# Fitting a nanobody to the helices of a glycosyltransferase

A helical protein surface poses an awkward chemical problem. Its backbone hydrogen bonds are mostly satisfied within the helices, so a binder must work largely with whatever side chains project outward. At this site on a glycosyltransferase family 1 protein from Ideonella dechloratans, those were a mixture, with leucines and alanines lying among glutamines, arginines and other polar residues.

The structures and binding effects described here were inferred by computation, and none was observed experimentally.

Target sequence: MLDLAKLQDALEALHRRTAISLTVISNNRSKFKTLTRNWQVPAFYLEWSSSTFSRALRSHQVALIPITRNPFTVCKTNNRLATALLHGLGVAANSIPSYQPFAEACVLDNWTKQLERLVRDTQWRSQLNARGLASLAQHWQLRQIAAQWHEQLSSLCSPSVHKSD

Starting nanobody: QVQLQESGGGLVQAGGSLRLSCAASGSDISTGHTTWYRQAPGKQREWVATMFSSGKIAYASSVEGRFTLSRDNAKNTVYLQMNSLKPEDTAVYYCNLFQRLTFYWGQGTQVTVSS

Co-folded model of the target and the binder:
Amino acid sequence: MLDLAKLQDALEALHRRTAISLTVISNNRSKFKTLTRNWQVPAFYLEWSSSTFSRALRSHQVALIPITRNPFTVCKTNNRLATALLHGLGVAANSIPSYQPFAEACVLDNWTKQLERLVRDTQWRSQLNARGLASLAQHWQLRQIAAQWHEQLSSLCSPSVHKSD
Amino acid sequence: QVQLQESGGGLVQAGGSLRLSCAASGSDISTGHTTWYRQAPGKQREWVATMFSSGKIAYASSVEGRFTLSRDNAKNTVYLQMNSLKPEDTAVYYCNLFQRLTFYWGQGTQVTVSS
């Protein structure tokens, strides 16, 4: 939730230019209420649920994945980014190592001008999503190869996996 | 069981045209995203164009203005019209369908553009 708080100014500035709404999907309603209490952007809370998550994504146009880089977050997979792309969304995110293969398919580390374009320019958003799906189709084969390499590399070293906040 | 069959490849002189077909069976092609890829010998598979289920279309910059996607729902087929072909368009062209969070691949069709 702290990562979302850093977006307040950018989202309010965007909202003044183009009306938007924000849906926050999490398991912490009280933290959502505290963070968004004074926001000038309409913000709605949705409890995460495996039965509703996919439908919620399909009703939106852009996914925001703010991440503060630290020892926990730099080890995170691209699961959220991949899931958003698979559901037809444009993606704006902070970059972490697992997001780099999608640099041509997402807005990375640009919460102002490129985020605004991602929201306003439907054709550009569709082109980015198409590039993302193309990368995911190729990475499916790479994931199978990487799983084999990870097994071999794990016998040589032990990468750390840390909980996210 | 979803299956994709590409057709329409062949040999053509530079400046010529070809139309590739991607016919689906076992699923309605219009409910998914249809993507064309190409792979030249010794190169990585390259994205060419995508038709979304909504009908929106995206093209790679290398083909924009020369290639056109279309769909015939009655034939359950997506077409790639390739005009102003260049020798660098020579590749095996693959159809891909993304549907219900699953990727399906065709076997590919060879396109050869002679100078």
């Amino acid at each position: 939730m702290l990562d979302l708080a850093k977006l307040q100014d950018a989202l309010e500035a965007l909202h003044r230019r183009t009306a938007i709404s924000l849906t926050v999907i999490s398991n912490n309603r009280s933290k959502f209420k505290t963070l968004t209490r004074n926001w000038q952007v309409p913000a709605f809370y949705l409890e995460w649920s495996s039965s509703t998550f996919s439908r919620a994504l399909r009703s939106h146009q852009v996914a925001l994945i703010p991440i503060t880089r630290n020892p926990f977050t730099v080890c995170k997979t691209n699961n959220r980014l991949a899931t958003a792309l698979l559901h037809g969304l444009g993606v704006a995110a902070n970059s972490i190592p697992s997001y780099q293969p999608f640099a041509e398919a997402c807005v990375l580390d640009n919460w102002t001008k490129q985020l605004e374009r991602l929201v306003r320019d439907t054709q550009w958003r569709s082109q980015l999503n198409a590039r993302g799906l193309a990368s995911l189709a190729q990475h499916w084969q790479l994931r199978q190869i990487a799983a084999q390499w990870h097994e071999q590399l794990s016998s040589l070293c032990s990468p750390s996996v840390h909980k996210s906040d | 069981q979803v299956q994709l069959q590409e057709s329409g490849g062949g040999l053509v002189q530079a400046g010529g045209s070809l139309r590739l077909s991607c016919a689906a069976s076992g699923s309605d092609i219009s409910t998914g995203h249809t993507t064309w890829y190409r792979q030249a010998p010794g190169k990585q598979r390259e994205w060419v164009a995508t038709m979304f289920s909504s009908g929106k279309i995206a093209y790679a910059s290398s083909v924009e203005g020369r290639f056109t996607l279309s769909r015939d729902n009655a034939k359950n087929t997506v077409y790639l019209q390739m005009n102003s072909l260049k020798p660098e368009d020579t590749a095996v062209y693959y159809c891909n369908l993304f549907q219900r969070l699953t990727f399906y691949w065709g076997q590919g069709t060879q396109v050869t553009v002679s100078s």

Residues are numbered sequentially along each chain, without an antibody numbering scheme. A script chose the edits, and each mutant was built on the running best and compared with it.

At the start, the nanobody's CDR2 loop lay along the target helix from Thr122 to Ala130, while CDR3 met target Leu86, Leu133, Leu136 and Ala137. Framework residues Tyr37, Trp47 and Trp105 rested on target Ala130, Arg131, Ala134 and Ala137.

## CDR3 and the leucine patch

With leucine in place of Phe98 in CDR3, computed binding went up. Like the phenylalanine, the leucine touched target Leu86 and Leu133, and binder Leu101 now reached Leu86 too. The smaller side chain may have let the loop settle more closely. This mutant became the running best.

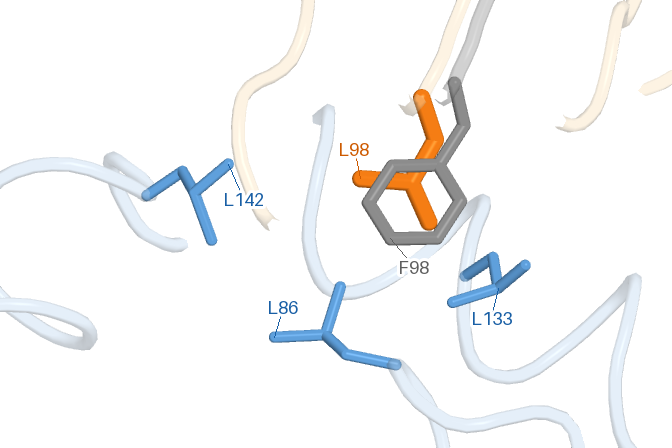
Leucine (orange) in place of Phe98 (gray), with target Leu86, Leu133 and Leu142 in blue. These views use one predicted model apiece and draw its polar contacts as dashes; some don't hold up in repeat predictions, and the text doesn't count them.

Valine in place of Phe103, also in CDR3, made predicted binding far weaker. The ring had covered target Leu86, Leu136 and Ala137, a span probably beyond valine's reach. The mutant could not be placed reliably on the target, so there were no new contacts to inspect.

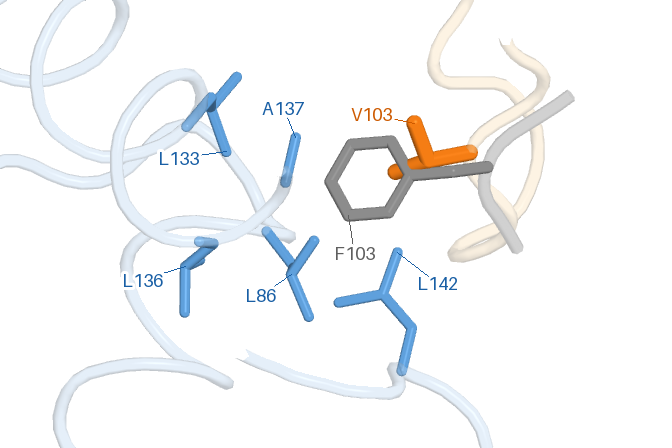
Valine in place of Phe103, with target Leu86, Leu133, Leu136 and Ala137.

## Loops facing target Thr122 and His87

Arginine in place of Lys56 in CDR2 gave higher predicted affinity. It kept the lysine's contacts with target Thr122 and Ser126 and added a hydrogen bond to Gln123, plausibly through its longer reach and extra donor groups. The edit was carried forward.

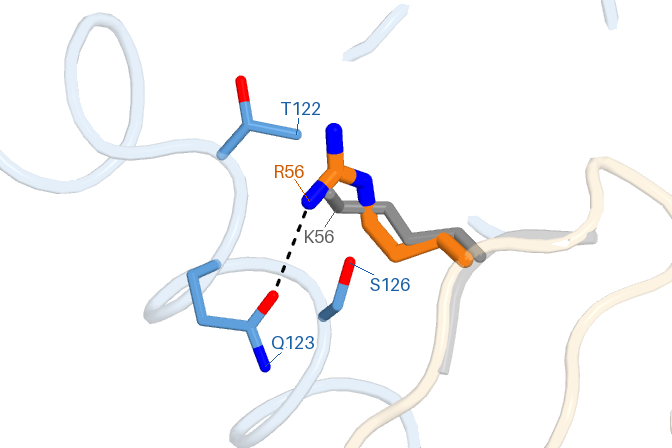
Arginine in place of Lys56, with target Thr122, Gln123 and Ser126.

Methionine in place of Leu101 in CDR3 left computed binding about the same. Both side chains lay against target Leu86 and His87, as suits two nonpolar residues of similar volume. Leucine stayed.

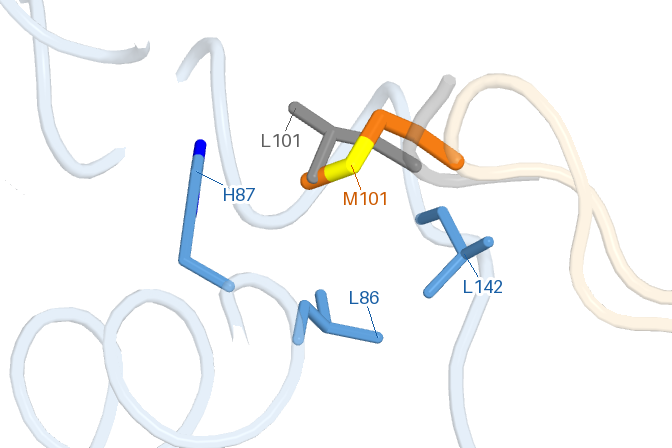
Methionine in place of Leu101, with target Leu86, His87 and Leu142.

The next mutant combined tyrosine in place of His33, isoleucine in place of Arg56 and leucine in place of Tyr59, and predicted binding was stronger. In CDR1, Tyr33 settled against target Gly88 and Leu133, which histidine had only grazed. In CDR2, Ile56 gave up the hydrogen bond to target Gln123 and made little contact, while Leu59 preserved a backbone hydrogen bond to target Gln127.

The tyrosine's fuller packing was a tempting explanation, but this mutant alone could not separate the edits. All three entered the running best.

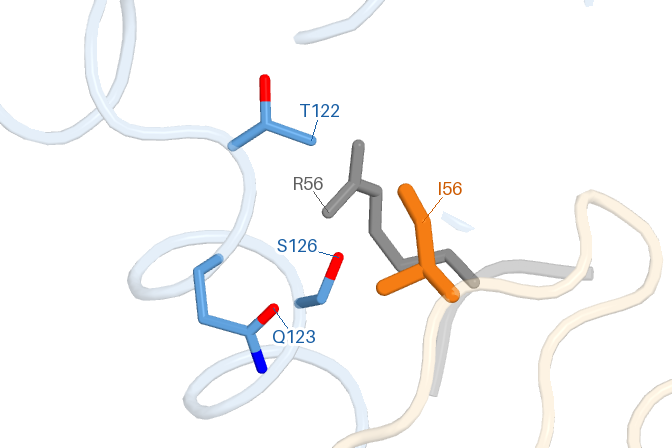
Isoleucine in place of Arg56, with target Thr122, Gln123 and Ser126.

## CDR2 along the helix

When glutamine was put in place of Ala58, computed binding went down sharply. Alanine had sat against target Gln127. Glutamine kept that contact and formed hydrogen bonds to target Gln123 and Ser126, but the backbone bonds from binder Ile57 and Leu59 to target Gln123 and Gln127 disappeared. Binder Trp47 also lost touch with target Arg131. The longer side chain seemingly made its own bonds at the expense of the loop's close fit.

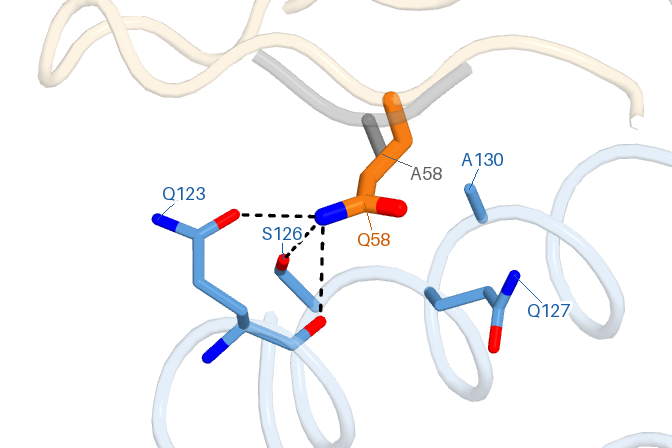
Glutamine in place of Ala58, with target Gln123, Ser126 and Gln127.

With threonine in place of Ala58, predicted affinity was essentially unchanged. Threonine rested on target Gln127 as alanine had, suggesting room for a small branched side chain but no reward for it. The running best kept alanine.

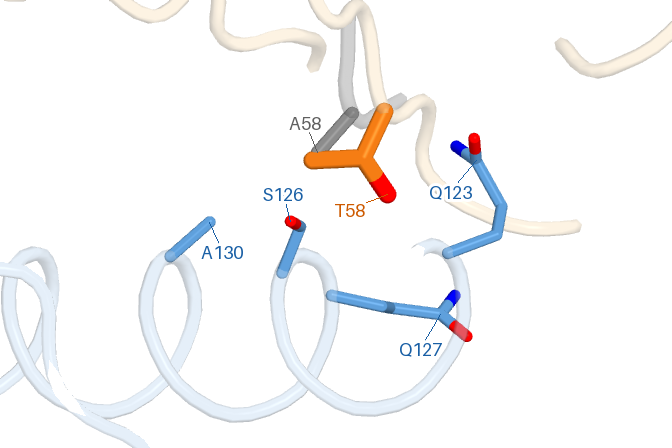
Threonine in place of Ala58, with target Gln123, Ser126 and Gln127.

Valine in place of Phe52 led to much lower predicted affinity. The ring had lain across target Ser126, Asn129 and Ala130, whereas valine only brushed Ser126 and Ala130. New hydrogen bonds appeared elsewhere, including one from binder Tyr33 to target Asn129. They apparently could not offset the missing ring and other losses, among them the backbone bond of binder Ile57.

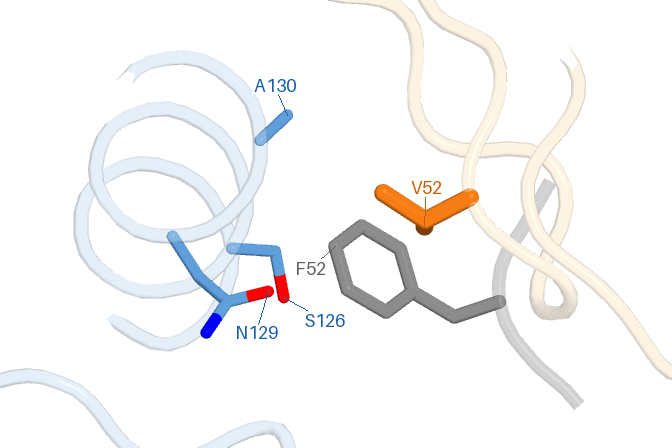
Valine in place of Phe52, with target Ser126, Asn129 and Ala130.

## Side chains across CDR2 and CDR3

Predicted binding was far weaker with serine in place of Leu101. Leucine had leaned on target Leu86 and His87, but the mutant adopted a different pose, with serine just skimming target Thr18 and Ala19. A small polar group probably could not hold this part of CDR3 on the leucine patch.

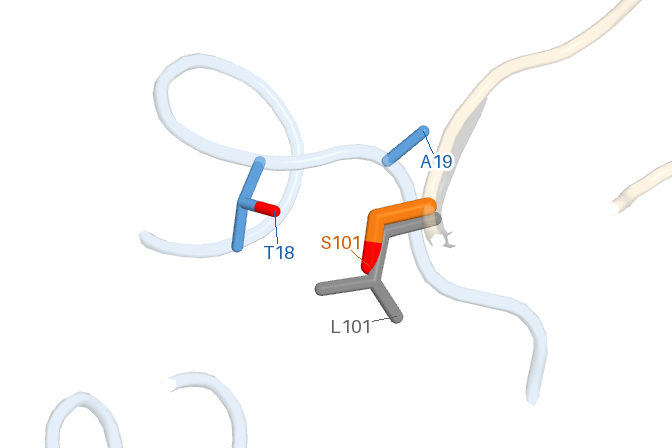
Serine in place of Leu101, with target Thr18 and Ala19 and the old binder laid onto the new pose.

Leucine in place of Phe52 sent computed binding steeply down. Of the ring's target partners, only Ser126 remained, and binder Leu59 lost its backbone bond to target Gln127. Being nonpolar was apparently not enough here: a flat ring may cover this stretch of helix in a way that a branched chain cannot.

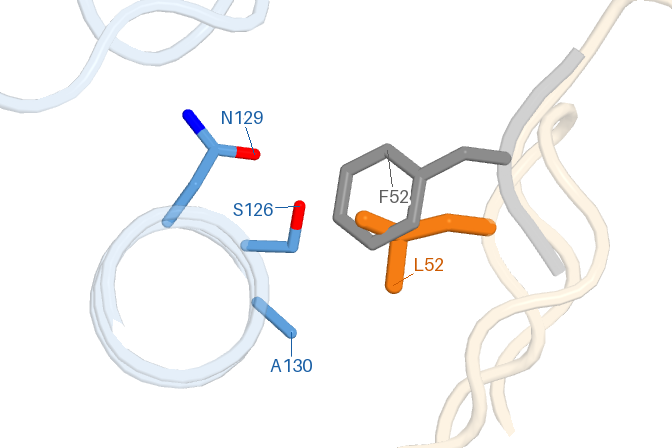
Leucine in place of Phe52, with target Ser126, Asn129 and Ala130.

With leucine in place of Phe103, predicted affinity was much lower. In the running best, the ring bridged target Leu86, Leu136, Ala137 and Trp140. The mutant docked differently, leaving leucine in faint contact with target Ala19. Together with the valine result, this suggested that the position needed the breadth of an aromatic ring.

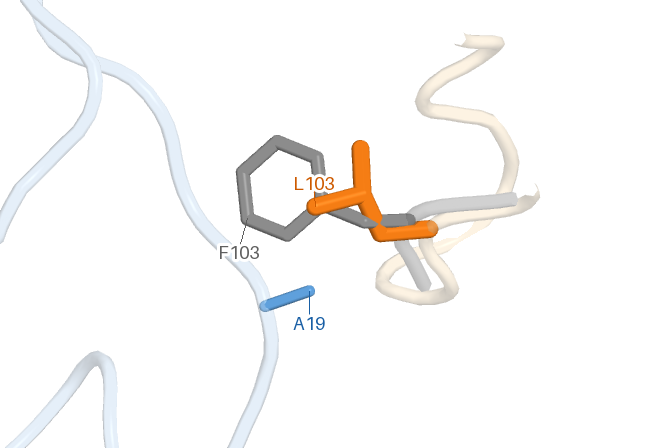
Leucine in place of Phe103, with target Ala19 and the old binder laid onto the new pose.

Putting arginine back in place of Ile56 made no appreciable difference to predicted binding. Arginine regained its contacts with target Thr122 and Ser126 and its hydrogen bond to Gln123, while binder Phe52 lost contact with target Asn129. The earlier triple mutant's gain therefore probably came from Tyr33, Leu59 or both. Isoleucine was retained.

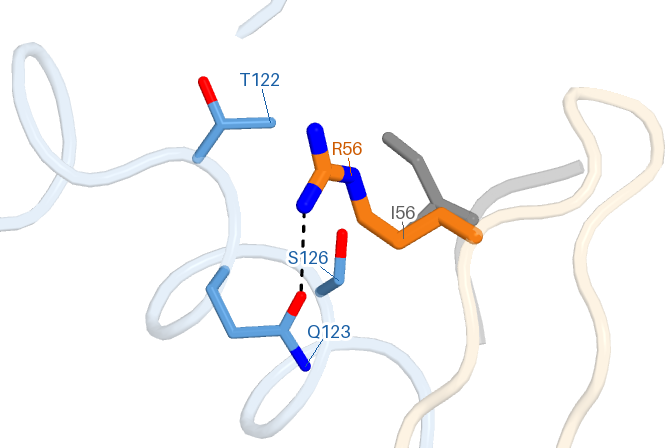
Arginine in place of Ile56, with target Thr122, Gln123 and Ser126.

Isoleucine in place of Leu98 brought computed binding down a long way. Leucine had touched both target Leu86 and Leu133, but its isomer reached only Leu133. Moving the branch nearer the backbone may have spoiled the fit. A new hydrogen bond from the backbone of binder Arg45 to target Gln138 did not compensate.

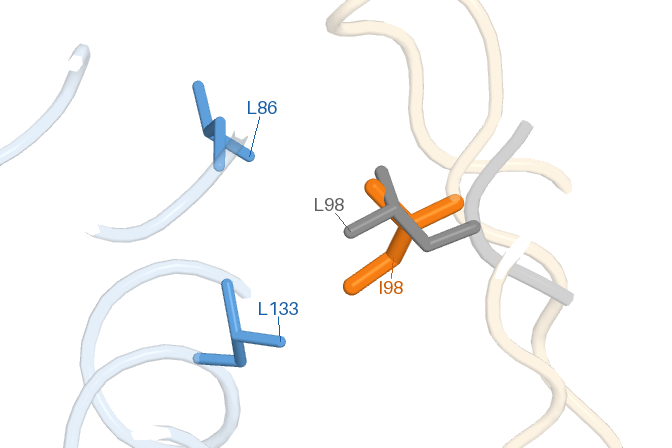
Isoleucine in place of Leu98, with target Leu86 and Leu133.

Serine in place of Phe52 left predicted binding much weaker. No dependable model of the complex emerged, so new contacts could not explain the result. Presumably serine offered too little surface to replace the ring over target Ser126, Asn129 and Ala130.

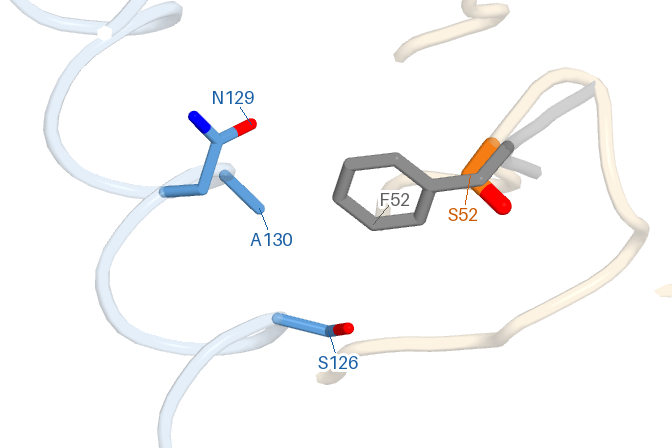
Serine in place of Phe52, with target Ser126, Asn129 and Ala130.

Another mutant carried valine in place of Phe52, asparagine in place of Leu59 and isoleucine in place of Leu101, and its predicted affinity was far lower. The pose shifted. Val52 hardly reached target Ser126, Asn59 lacked the backbone bond to target Gln127, and Ile101 held target Leu86 but not His87. Valine at position 52 had been very costly alone, so the other edits could not be judged.

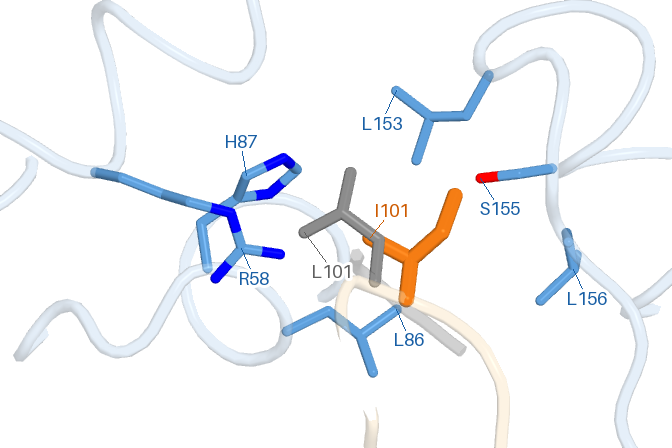
Isoleucine in place of Leu101, with target Arg58, Leu86 and His87.

Methionine in place of Leu101, now tried alongside Tyr33, Ile56 and Leu59, again left computed binding level. It kept leucine's contacts with target Leu86 and His87 and also reached Thr83. The extra contact brought no evident benefit, and the edit was not kept.

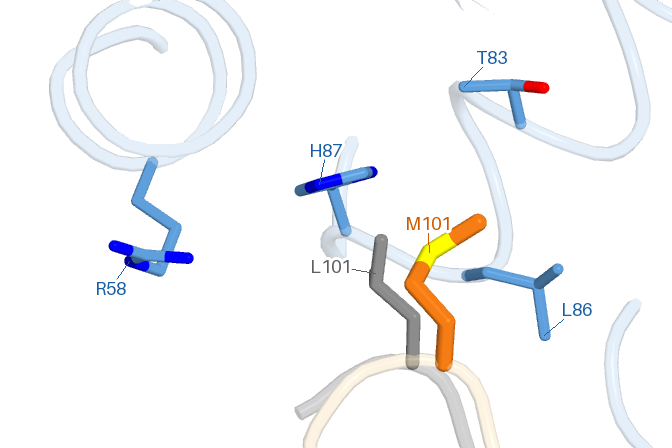
Methionine in place of Leu101, with target Thr83, Leu86 and His87.

## Around target Gln123 and Asn129

With tyrosine in place of Phe52, threonine in place of Ile57 and methionine in place of Leu101, predicted affinity held steady. Tyr52 lay against target Ser126 and Asn129, forming hydrogen bonds to Asn129 and to the backbone of Ser126 and Ala130. Thr57 lost the backbone bond to target Gln123, Met101 kept leucine's partners, and binder Tyr33 traded target Leu133 for His87.

The result fitted a preference for a ring at position 52, although gains and losses among the edits may have cancelled. None was carried forward.

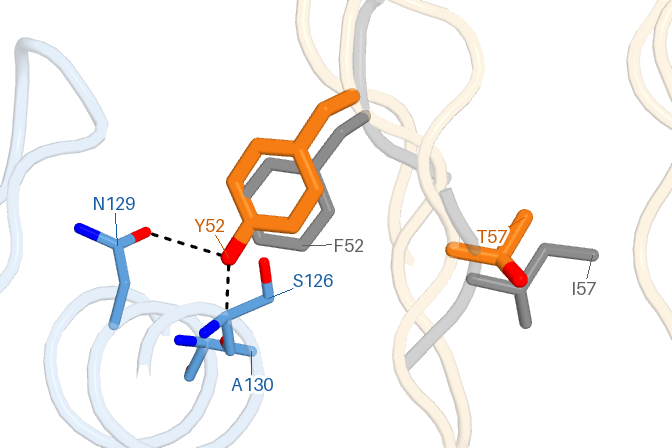
Tyrosine in place of Phe52 and threonine in place of Ile57, with target Ser126, Asn129 and Ala130.

Phenylalanine in place of Ile57 made predicted binding weaker. Both residues formed the same backbone hydrogen bond to target Gln123, so the contacts did not account for the decline. Isoleucine stayed.

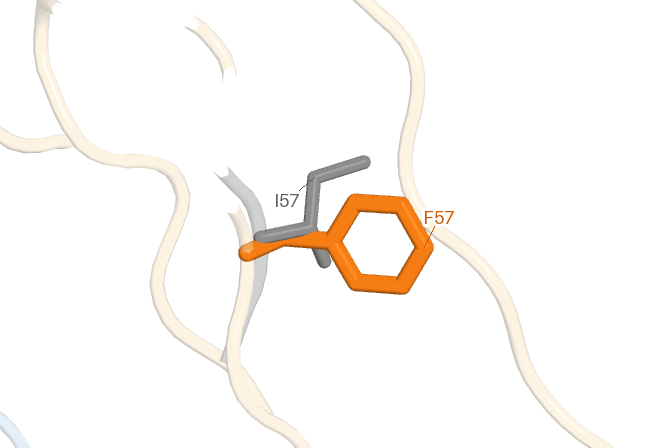
Phenylalanine in place of Ile57, with no target residue close enough to be drawn.

## The whole interface

The best design overall carried tyrosine in place of His33, isoleucine in place of Lys56, leucine in place of Tyr59 and leucine in place of Phe98. Its predicted binding was far stronger than the starting nanobody's, and its interface was modelled with confidence.

Final nanobody: QVQLQESGGGLVQAGGSLRLSCAASGSDISTGYTTWYRQAPGKQREWVATMFSSGIIALASSVEGRFTLSRDNAKNTVYLQMNSLKPEDTAVYYCNLLQRLTFYWGQGTQVTVSS

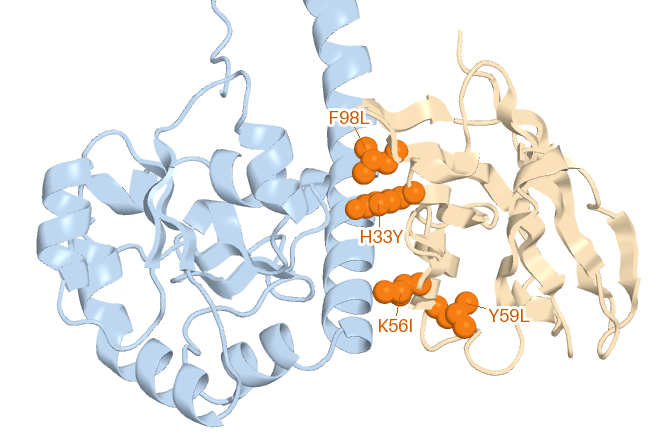
The final complex, with the target in pale blue, the binder in pale orange and the side chains that differ from the start as orange spheres.

The predictions favored closely fitted nonpolar side chains in CDR3, gathered around target Leu86. Binder position 98 did best with leucine, ahead of phenylalanine and isoleucine. Position 101 accepted leucine or methionine, and position 103 strongly preferred phenylalanine. Tyr33 in CDR1 and the framework aromatics Tyr37, Trp47 and Trp105 covered the adjoining surface, though their individual contributions were not isolated.

In CDR2, the predictions favored an aromatic ring at position 52, a small residue such as alanine or threonine at 58, and a backbone placed so that residues 57 and 59 could bond to target Gln123 and Gln127. Position 56 was more forgiving, with arginine and isoleucine doing about equally well.

The edits to avoid, by these predictions, were removing the ring at 52 or 103, or placing isoleucine at 98, serine at 101, glutamine at 58 or phenylalanine at 57. Extra hydrogen bonds did not reliably raise computed affinity, and they did not rescue mutants that had lost the close fit of these loops.